Q: The target is Intracellular protease 1, with this sequence: MAGKIAILLDDGFEDLEFFYPYFRVQEDNFEPVVLGVEPKLAKGKNGLYFQITETLAKHKPEEFVGLYIPGGHAPDRLRRFDEVKEFVSAFYKLGRPIGTICHGPQVLISAKVVEGVTMTSVSAIKDDLENAGAIWVNQPVVVDKNIVSSRVPDDLPFNLPALLALLPK

The starting minibinder is: DEEEEKEKRKKLTEKFFKILVKLMKKIQKKKKKKDDSDEEIKKDIEELLELIKKFDDPKHQNLYRKLFDQVLPLIN

The two are predicted to dock like this:
């Protein structure tokens, strides 16, 4: 295995924005480890689901070579927990790649790691990102520093290859 | 050979999710009762099953089958 990639999850995740990265990283021999604030059967916004068995509290950021934050409603639930903000901030300071999409950047805003970063998202949080100090652009994928961002599920084929290109081989 | 198998799996994964994206959109349209898409949905289902069979290892087949089994109840 080339390393572990943490994927943050909670209820209301966008089904494809979670499952595509979850499967896709394994094709490059990375182990996806899905982390929540508590064990639960997380339901996606379109009816798919995933059993979360691992928690942020049981893991250190240094264990992971990459971090992925899917969109949907889950980022809004995750961003309010101090342990989520602390994990993401600590991971960012390692200088390792972070992939995100859609509403996923809400977590990065709350972790205060978007200042001066050129990135994208779903258009609904453009103002949020700009007010937090990011430079928002409308592109299918944006790579700046170690943050790889995209907008919607149709952008996933651009998002994951760009993230994987930054990871150790 | 390992590099060829990795590239083959990546292509299968991309095909699987391309079809799944289209299928999830069709399921949402059917719930709104716009058009009868049962034949198109059935075709997508059969195509996903065939793609699962093309993976060369039981671990990947089982993983994709578990996801596929979640989709079936959404059709009705």
């Amino acid at each position: 295995m080339a390393g572990k990639i943490a994927i943050l999850l909670d209820d209301g995740f966008e089904d494809l924005e979670f499952f595509y990265p979850y499967f896709r990283v394994q094709e490059d021999n990375f182990e996806p480890v899905v982390l929540g604030v508590e064990p639960k059967l997380a339901k996606g916004k379109n009816g798919l689901y995933f059993q979360i068995t691992e928690t942020l509290a049981k893991h250190k950021p240094e264990e992971f070579v990459g971090l992925y934050i899917p969109g949907g409603h889950a980022p809004d639930r995750l961003r309010r927990f101090d342990e989520v903000k602390e994990f993401v901030s600590a991971f960012y300071k390692l200088g390792r790649p972070i992939g995100t999409i859609c509403h996923g950047p809400q977590v990065l805003i709350s972790a205060k790691v978007v200042e001066g970063v050129t990135m994208t998202s779903v258009s609904a949080i453009k103002d949020d990102l700009e007010n937090a100090g990011a430079i928002w652009v409308n592109q299918p994928v944006v790579v700046d520093k170690n943050i790889v961002s995209s907008r919607v599920p149709d952008d996933l084929p651009f998002n994951l290859p760009a993230l994987l290109a930054l990871l150790p081989k | 050979d390992e590099e060829e198998e990795k590239e083959k799996r990546k292509k299968l994964t991309e095909k699987f999710f391309k079809i799944l994206v289209k299928l999830m959109k069709k399921i949402q349209k059917k719930k709104k009762k716009k058009d009868d898409s049962d034949e198109e949905i059935k075709k997508d289902i059969e195509e996903l099953l065939e793609l699962i069979k093309k993976f060369d290892d039981p671990k990947h087949q089982n993983l994709y089958r578990k996801l596929f089994d979640q989709v079936l109840p959404l059709i009705n």

A: All structures and outcomes here come from computation, not from measured affinities.

Q: The first round is K25R. Binder K25 forms a salt bridge with target D154. What outcome for binding would you anticipate?

A: Essentially no predicted change, so the starting design remains the baseline. Arginine makes the same bridge, suggesting that either positive side chain serves.

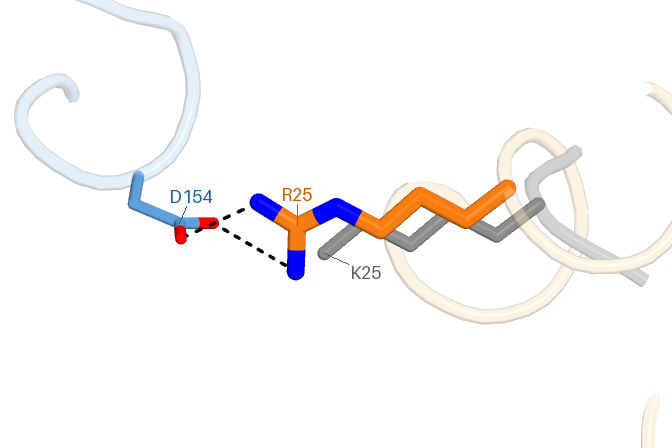
Binder K25R near target D154, with the old side chain gray, the new one orange and target residues blue. These views use one predicted model apiece and draw its polar contacts as dashes; some don't hold up in repeat predictions, and the text doesn't count them.

Q: Binder R9 forms a salt bridge with target E27. Is R9K favourable or unfavourable?

A: Unfavourable, by prediction. Lysine touches E27 without bridging to it. Binder E14 also loses its bridge to target R24, and binder H60 its hydrogen bond to E27. Arginine's longer reach and forked tip may hold this polar network together.

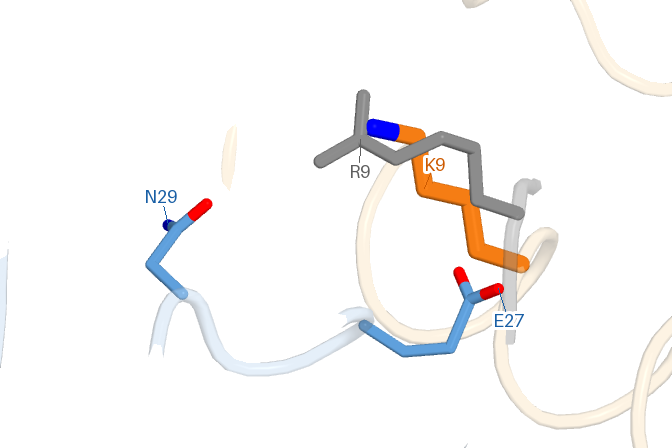
Binder R9K near target E27 and N29.

Q: Next is E14K+L74F. Binder E14 lies against target Y20, hydrogen-bonds to it and bridges to R24, while binder L74 rests on target G47. Is the variant stronger or weaker than the baseline?

A: Much weaker in the prediction. F74 reaches target G47 and L48, but K14 has no stable contact, and binder T13 loses a hydrogen bond to target E27. Reversing the charge beside R24 plausibly hurts, though neither substitution is isolated.

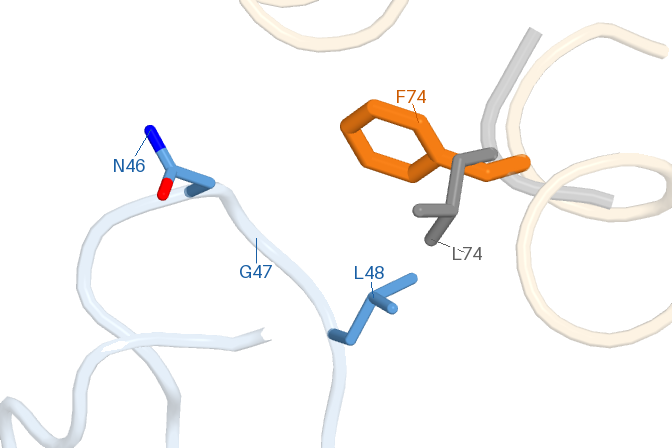
Binder L74F near target N46, G47 and L48, with the old binder overlaid on the new pose.

Q: Binder L20 touches target L16, and binder L67 sits against target F19 and F23. Is L20F+L67Q likely to make the binder stickier?

A: No, it is predicted to be far less sticky, with no reliable bound arrangement. Polar glutamine may suit the aromatic patch poorly, or F20 may be too bulky.

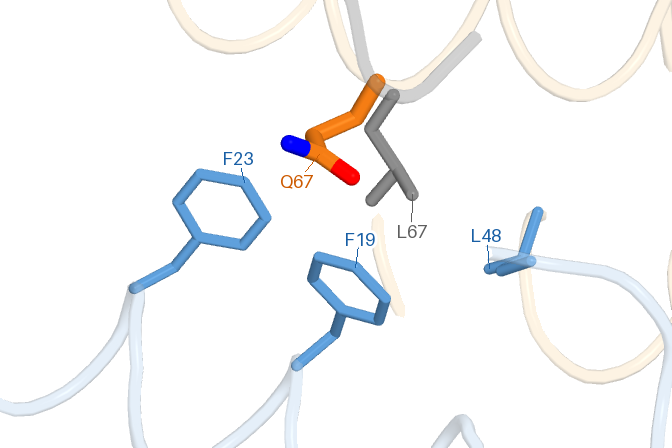
Binder L67Q near target F19, F23 and L48.

Q: Consider E14Q+Q28R+L67S+L74I. Binder E14 engages target Y20 and R24, Q28 grazes target N46, L67 covers target F19 and F23, and L74 meets target G47. What would you expect?

A: A large predicted decline, and the binder's placement is uncertain. Giving up both a negative charge and hydrophobic bulk could explain it, but the blame cannot be divided.

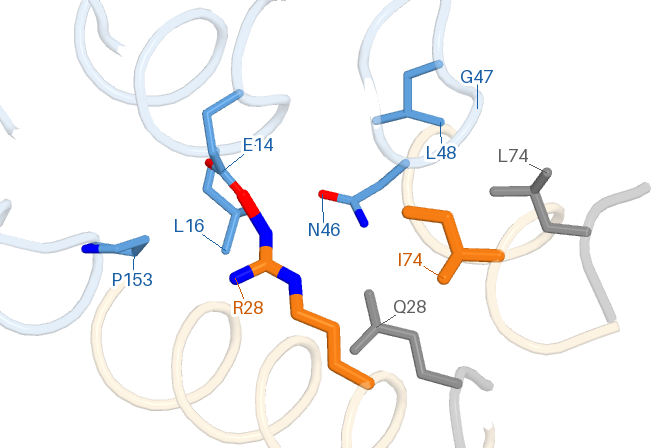
Binder L74I and Q28R near target residues including L16, N46, G47 and L48.

Q: Binder L63 leans on target F23. Is L63M favourable or unfavourable?

A: Favourable in the model, and it becomes the baseline. Methionine keeps F23 and adds target Q26, probably because its longer, flexible chain extends further while staying hydrophobic.

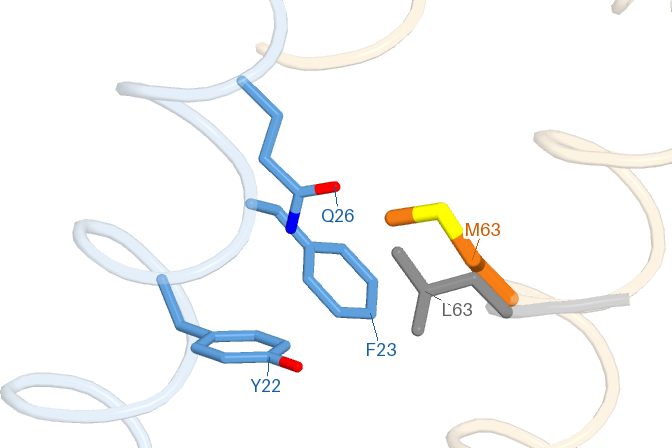
Binder L63M near target Y22, F23 and Q26.

Q: Now T13Y+M24L+H60K+L67I. Binder T13 touches target E27 and H60 hydrogen-bonds to it; binder M24 meets target L16, and L67 meets target F19 and F23. Stronger or weaker?

A: Far weaker, as modelled. Binder Y13 spreads across target Y20, F23, R24 and E27, with backbone hydrogen bonds to Y20 and R24. K60 bridges to target E27, I67 adds target L48, and L24 keeps target L16. Binder K6 stops packing against target D28, but the contacts do not explain so large a drop.

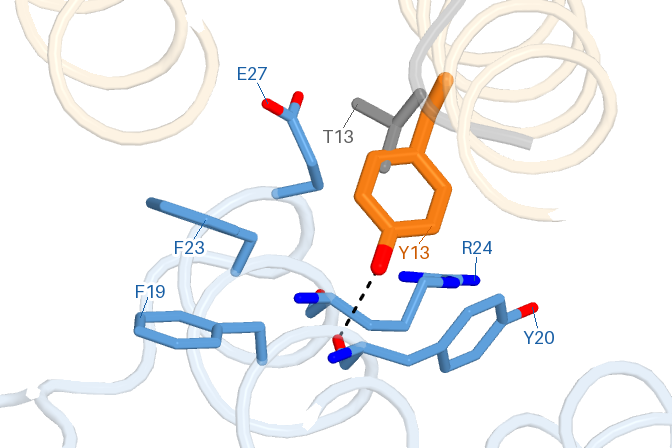
Binder T13Y near target F19, Y20, F23, R24 and E27.

Q: Binder K10 bridges to target D28 but sits near the like-charged R24. Binder F17 covers target F19, Y20 and F23, Y64 touches target F23, and L74 touches target G47. Is K10F+F17Y+Y64Q+L74M likely to be stickier?

A: No, the prediction is less sticky, with a different pose. F10 lies on target Y20, D154, L156 and P157, while Y17 moves to target D15, L16 and L48 and hydrogen-bonds to N46. Binder Q64 and M74 find no lasting partners. Disturbing the contacts around target F23 may let the binder shift.

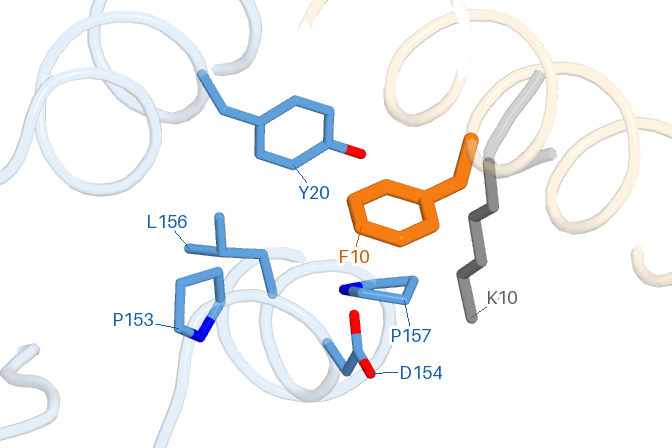
Binder K10F near target Y20, D154, L156 and P157, with the old binder overlaid on the new pose.

Q: Binder K10 still lies between target R24 and D28. What would you anticipate from K10A alone?

A: A predicted decline. Alanine only brushes R24, although binder E14 gains contact with target P157. Removing the repulsion apparently cannot repay the loss of both the D28 bridge and most of the side chain.

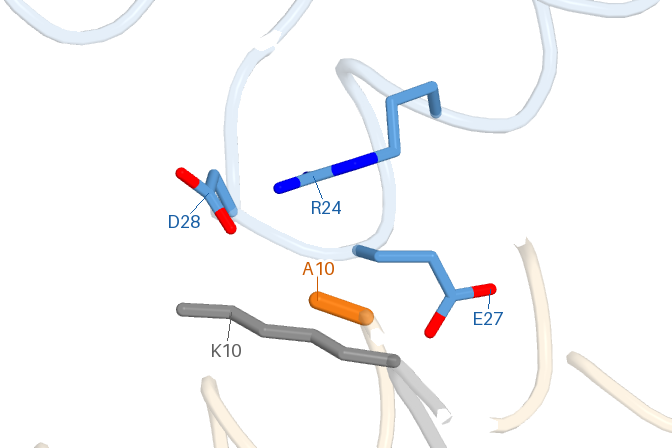
Binder K10A near target R24, E27 and D28.

Q: Take K10I+L20A, changing that same lysine and the binder leucine against target L16. Favourable or unfavourable?

A: Predicted to be favourable, and both substitutions enter the baseline. I10 nestles against target R24 and E27, and binder K6 bridges to target D28. A20 hardly reaches target L16, but binder F17 now does, and V21 gains target P153, while binder T13 leaves target E27. Isoleucine may supply packing that alanine lacks, though A20 could share the credit.

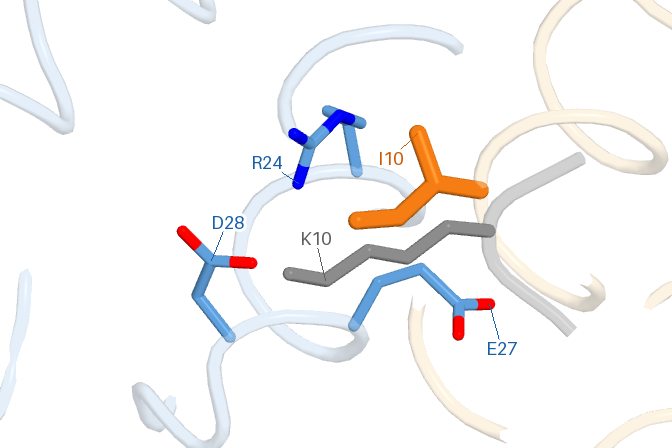
Binder K10I near target R24, E27 and D28.

Q: Binder K6 touches and bridges to target D28. Is the K6R variant stronger or weaker?

A: Neither; it is predicted to bind equivalently, so K6 stays. Arginine keeps the bridge and leans on target E27. The charge seems to matter more than the shape.

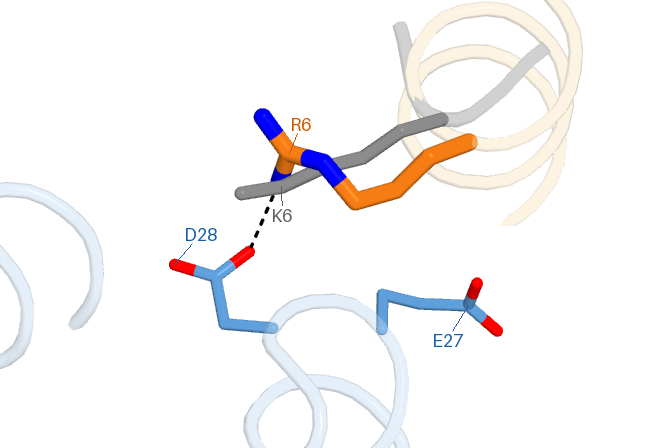
Binder K6R near target E27 and D28.

Q: Binder E14 now only skims target Y20, R24 and P161. Binder F17 covers target L16, F19, Y20 and F23, and L67 shares F19 and F23. Binder Q70 rests on target Y49 and hydrogen-bonds to its backbone. Is E14Q+F17I+L67R+Q70R likely to be stickier?

A: No, far less sticky by prediction, with no dependable pose. Removing a ring and introducing a charge at the hydrophobic patch are plausible causes, neither tested alone.

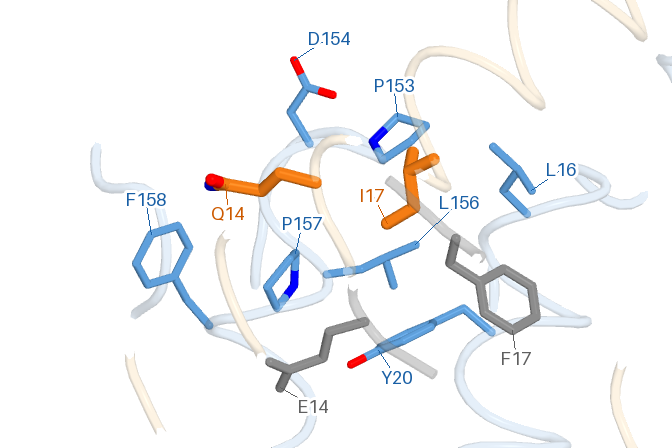
Binder F17I and E14Q near target residues including L16, Y20, P153 and P157.

Q: What would you expect from K25E+L74F, given binder K25's bridge to target D154 and binder L74's contact with target G47?

A: A steep predicted decline, with no trustworthy placement. Glutamate would be expected to repel D154. However, L74F also appears in an earlier large decline, so it may contribute.

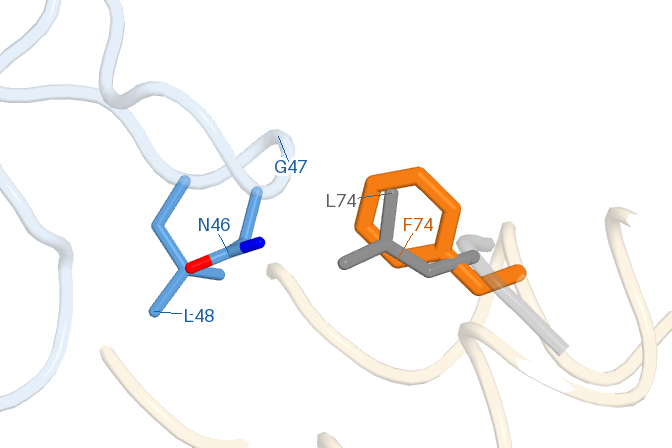
Binder L74F near target N46, G47 and L48.

Q: Binder V21 touches target L16 and P153, and binder L67 touches target F19 and F23. Is V21W+L67F favourable or unfavourable?

A: Strongly unfavourable in the model. Both keep their partners; W21 adds a hydrogen bond to target D154, and F67 adds target L16 and L48. Yet binder M24 loses L16 and binder K25 loses its D154 bridge. The larger rings may crowd their neighbours.

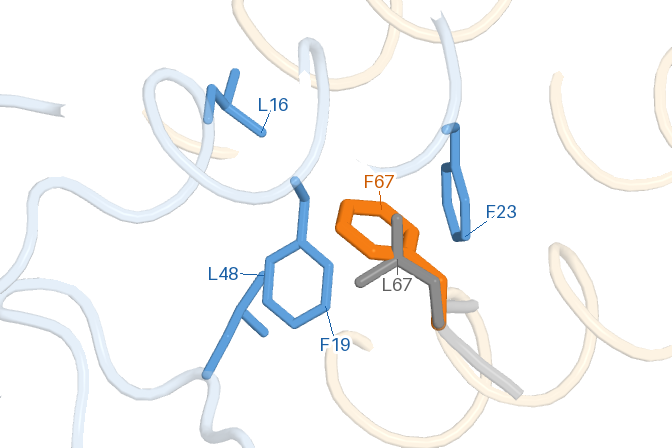
Binder L67F near target L16, F19, F23 and L48.

Q: Next is V21K+H60F+Y64H+P73E. Binder V21 meets target L16 and P153, H60 hydrogen-bonds to target E27, Y64 touches target F23, and P73 has no regular partner. Stronger or weaker?

A: Stronger, by prediction, and all four join the baseline. K21 keeps target L16 and takes over the D154 bridge from binder K25. F60 lies against target Q26 and E27, H64 keeps target F23, and E73 touches and hydrogen-bonds to target Y49. Lysine's greasy stem and charged tip seem suited to L16 and D154, but no substitution can be credited individually.

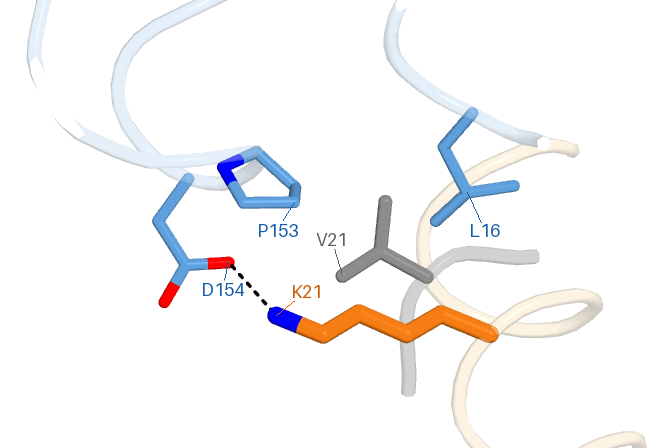
Binder V21K near target L16, P153 and D154.

Q: Binder K6 touches target E27 and bridges to D28; F17 covers target L16, F19, Y20 and F23; F60 meets target Q26 and E27; and E73 bonds to target Y49. Is K6A+F17M+F60K+E73M likely to be stickier?

A: No, it is predicted to be much less sticky. A6 loses its partners, M17 loses target L16, and M73 scarcely reaches target Y49. K60 bridges to target E27 but gives up Q26. The scattered losses probably outweigh that bridge.

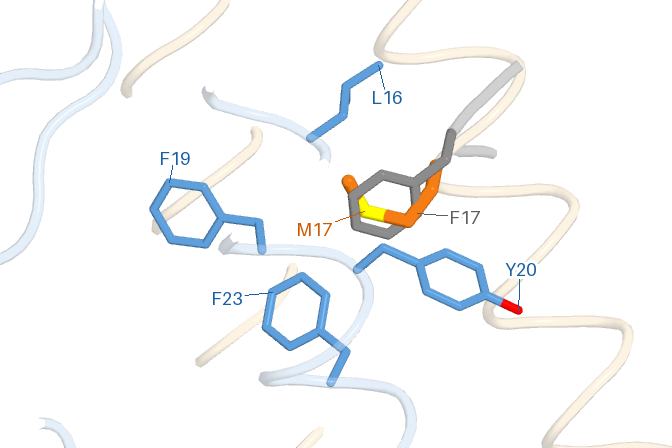
Binder F17M near target L16, F19, Y20 and F23.

Q: Which design comes out best?

A: The one carrying K10I+L20A+V21K+H60F+L63M+Y64H+P73E. It is predicted to bind far better than the start, with a confidently modelled interface.

Its sequence is: DEEEEKEKRIKLTEKFFKIAKKLMKKIQKKKKKKDDSDEEIKKDIEELLELIKKFDDPKFQNMHRKLFDQVLELIN

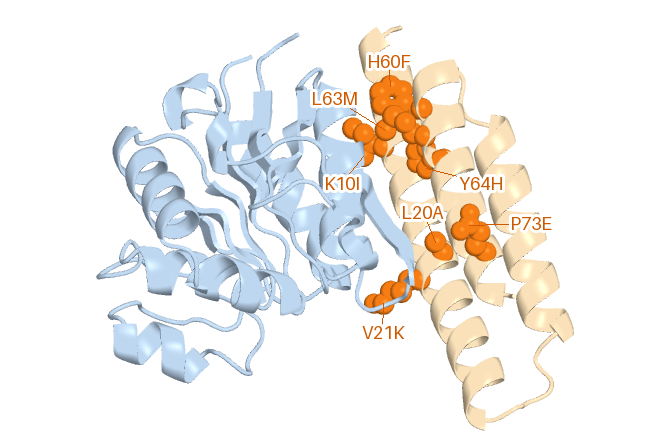
The final complex, with the target pale blue, the binder pale orange and side chains that differ from the start as orange spheres.

Q: What does this target want from a binder?

A: The predictions favour hydrophobic cover for target L16, F19, Y20 and F23, supplied by binder F17 on the first helix and M63 and L67 on the third. Every variant replacing F17 or L67 fares worse, though always alongside other substitutions.

Around that patch, they favour positive side chains facing the target's acids: lysine or arginine at binder position 6 for D28, arginine at 9 for E27, and a positive residue at 21 or 25 for D154. The best design also packs binder I10 against target R24 and E27, and F60 against target Q26 and E27. Polar binder Q70 and E73 hydrogen-bond to target Y49, with binder L74 on target G47.

The predictions argue against lysine at binder position 9 and alanine at 10. More tentatively, they disfavour charge reversals at 14 or 25, polar residues at 67, and bulky rings at 13, 21, 67 or 74, even where those rings add contacts.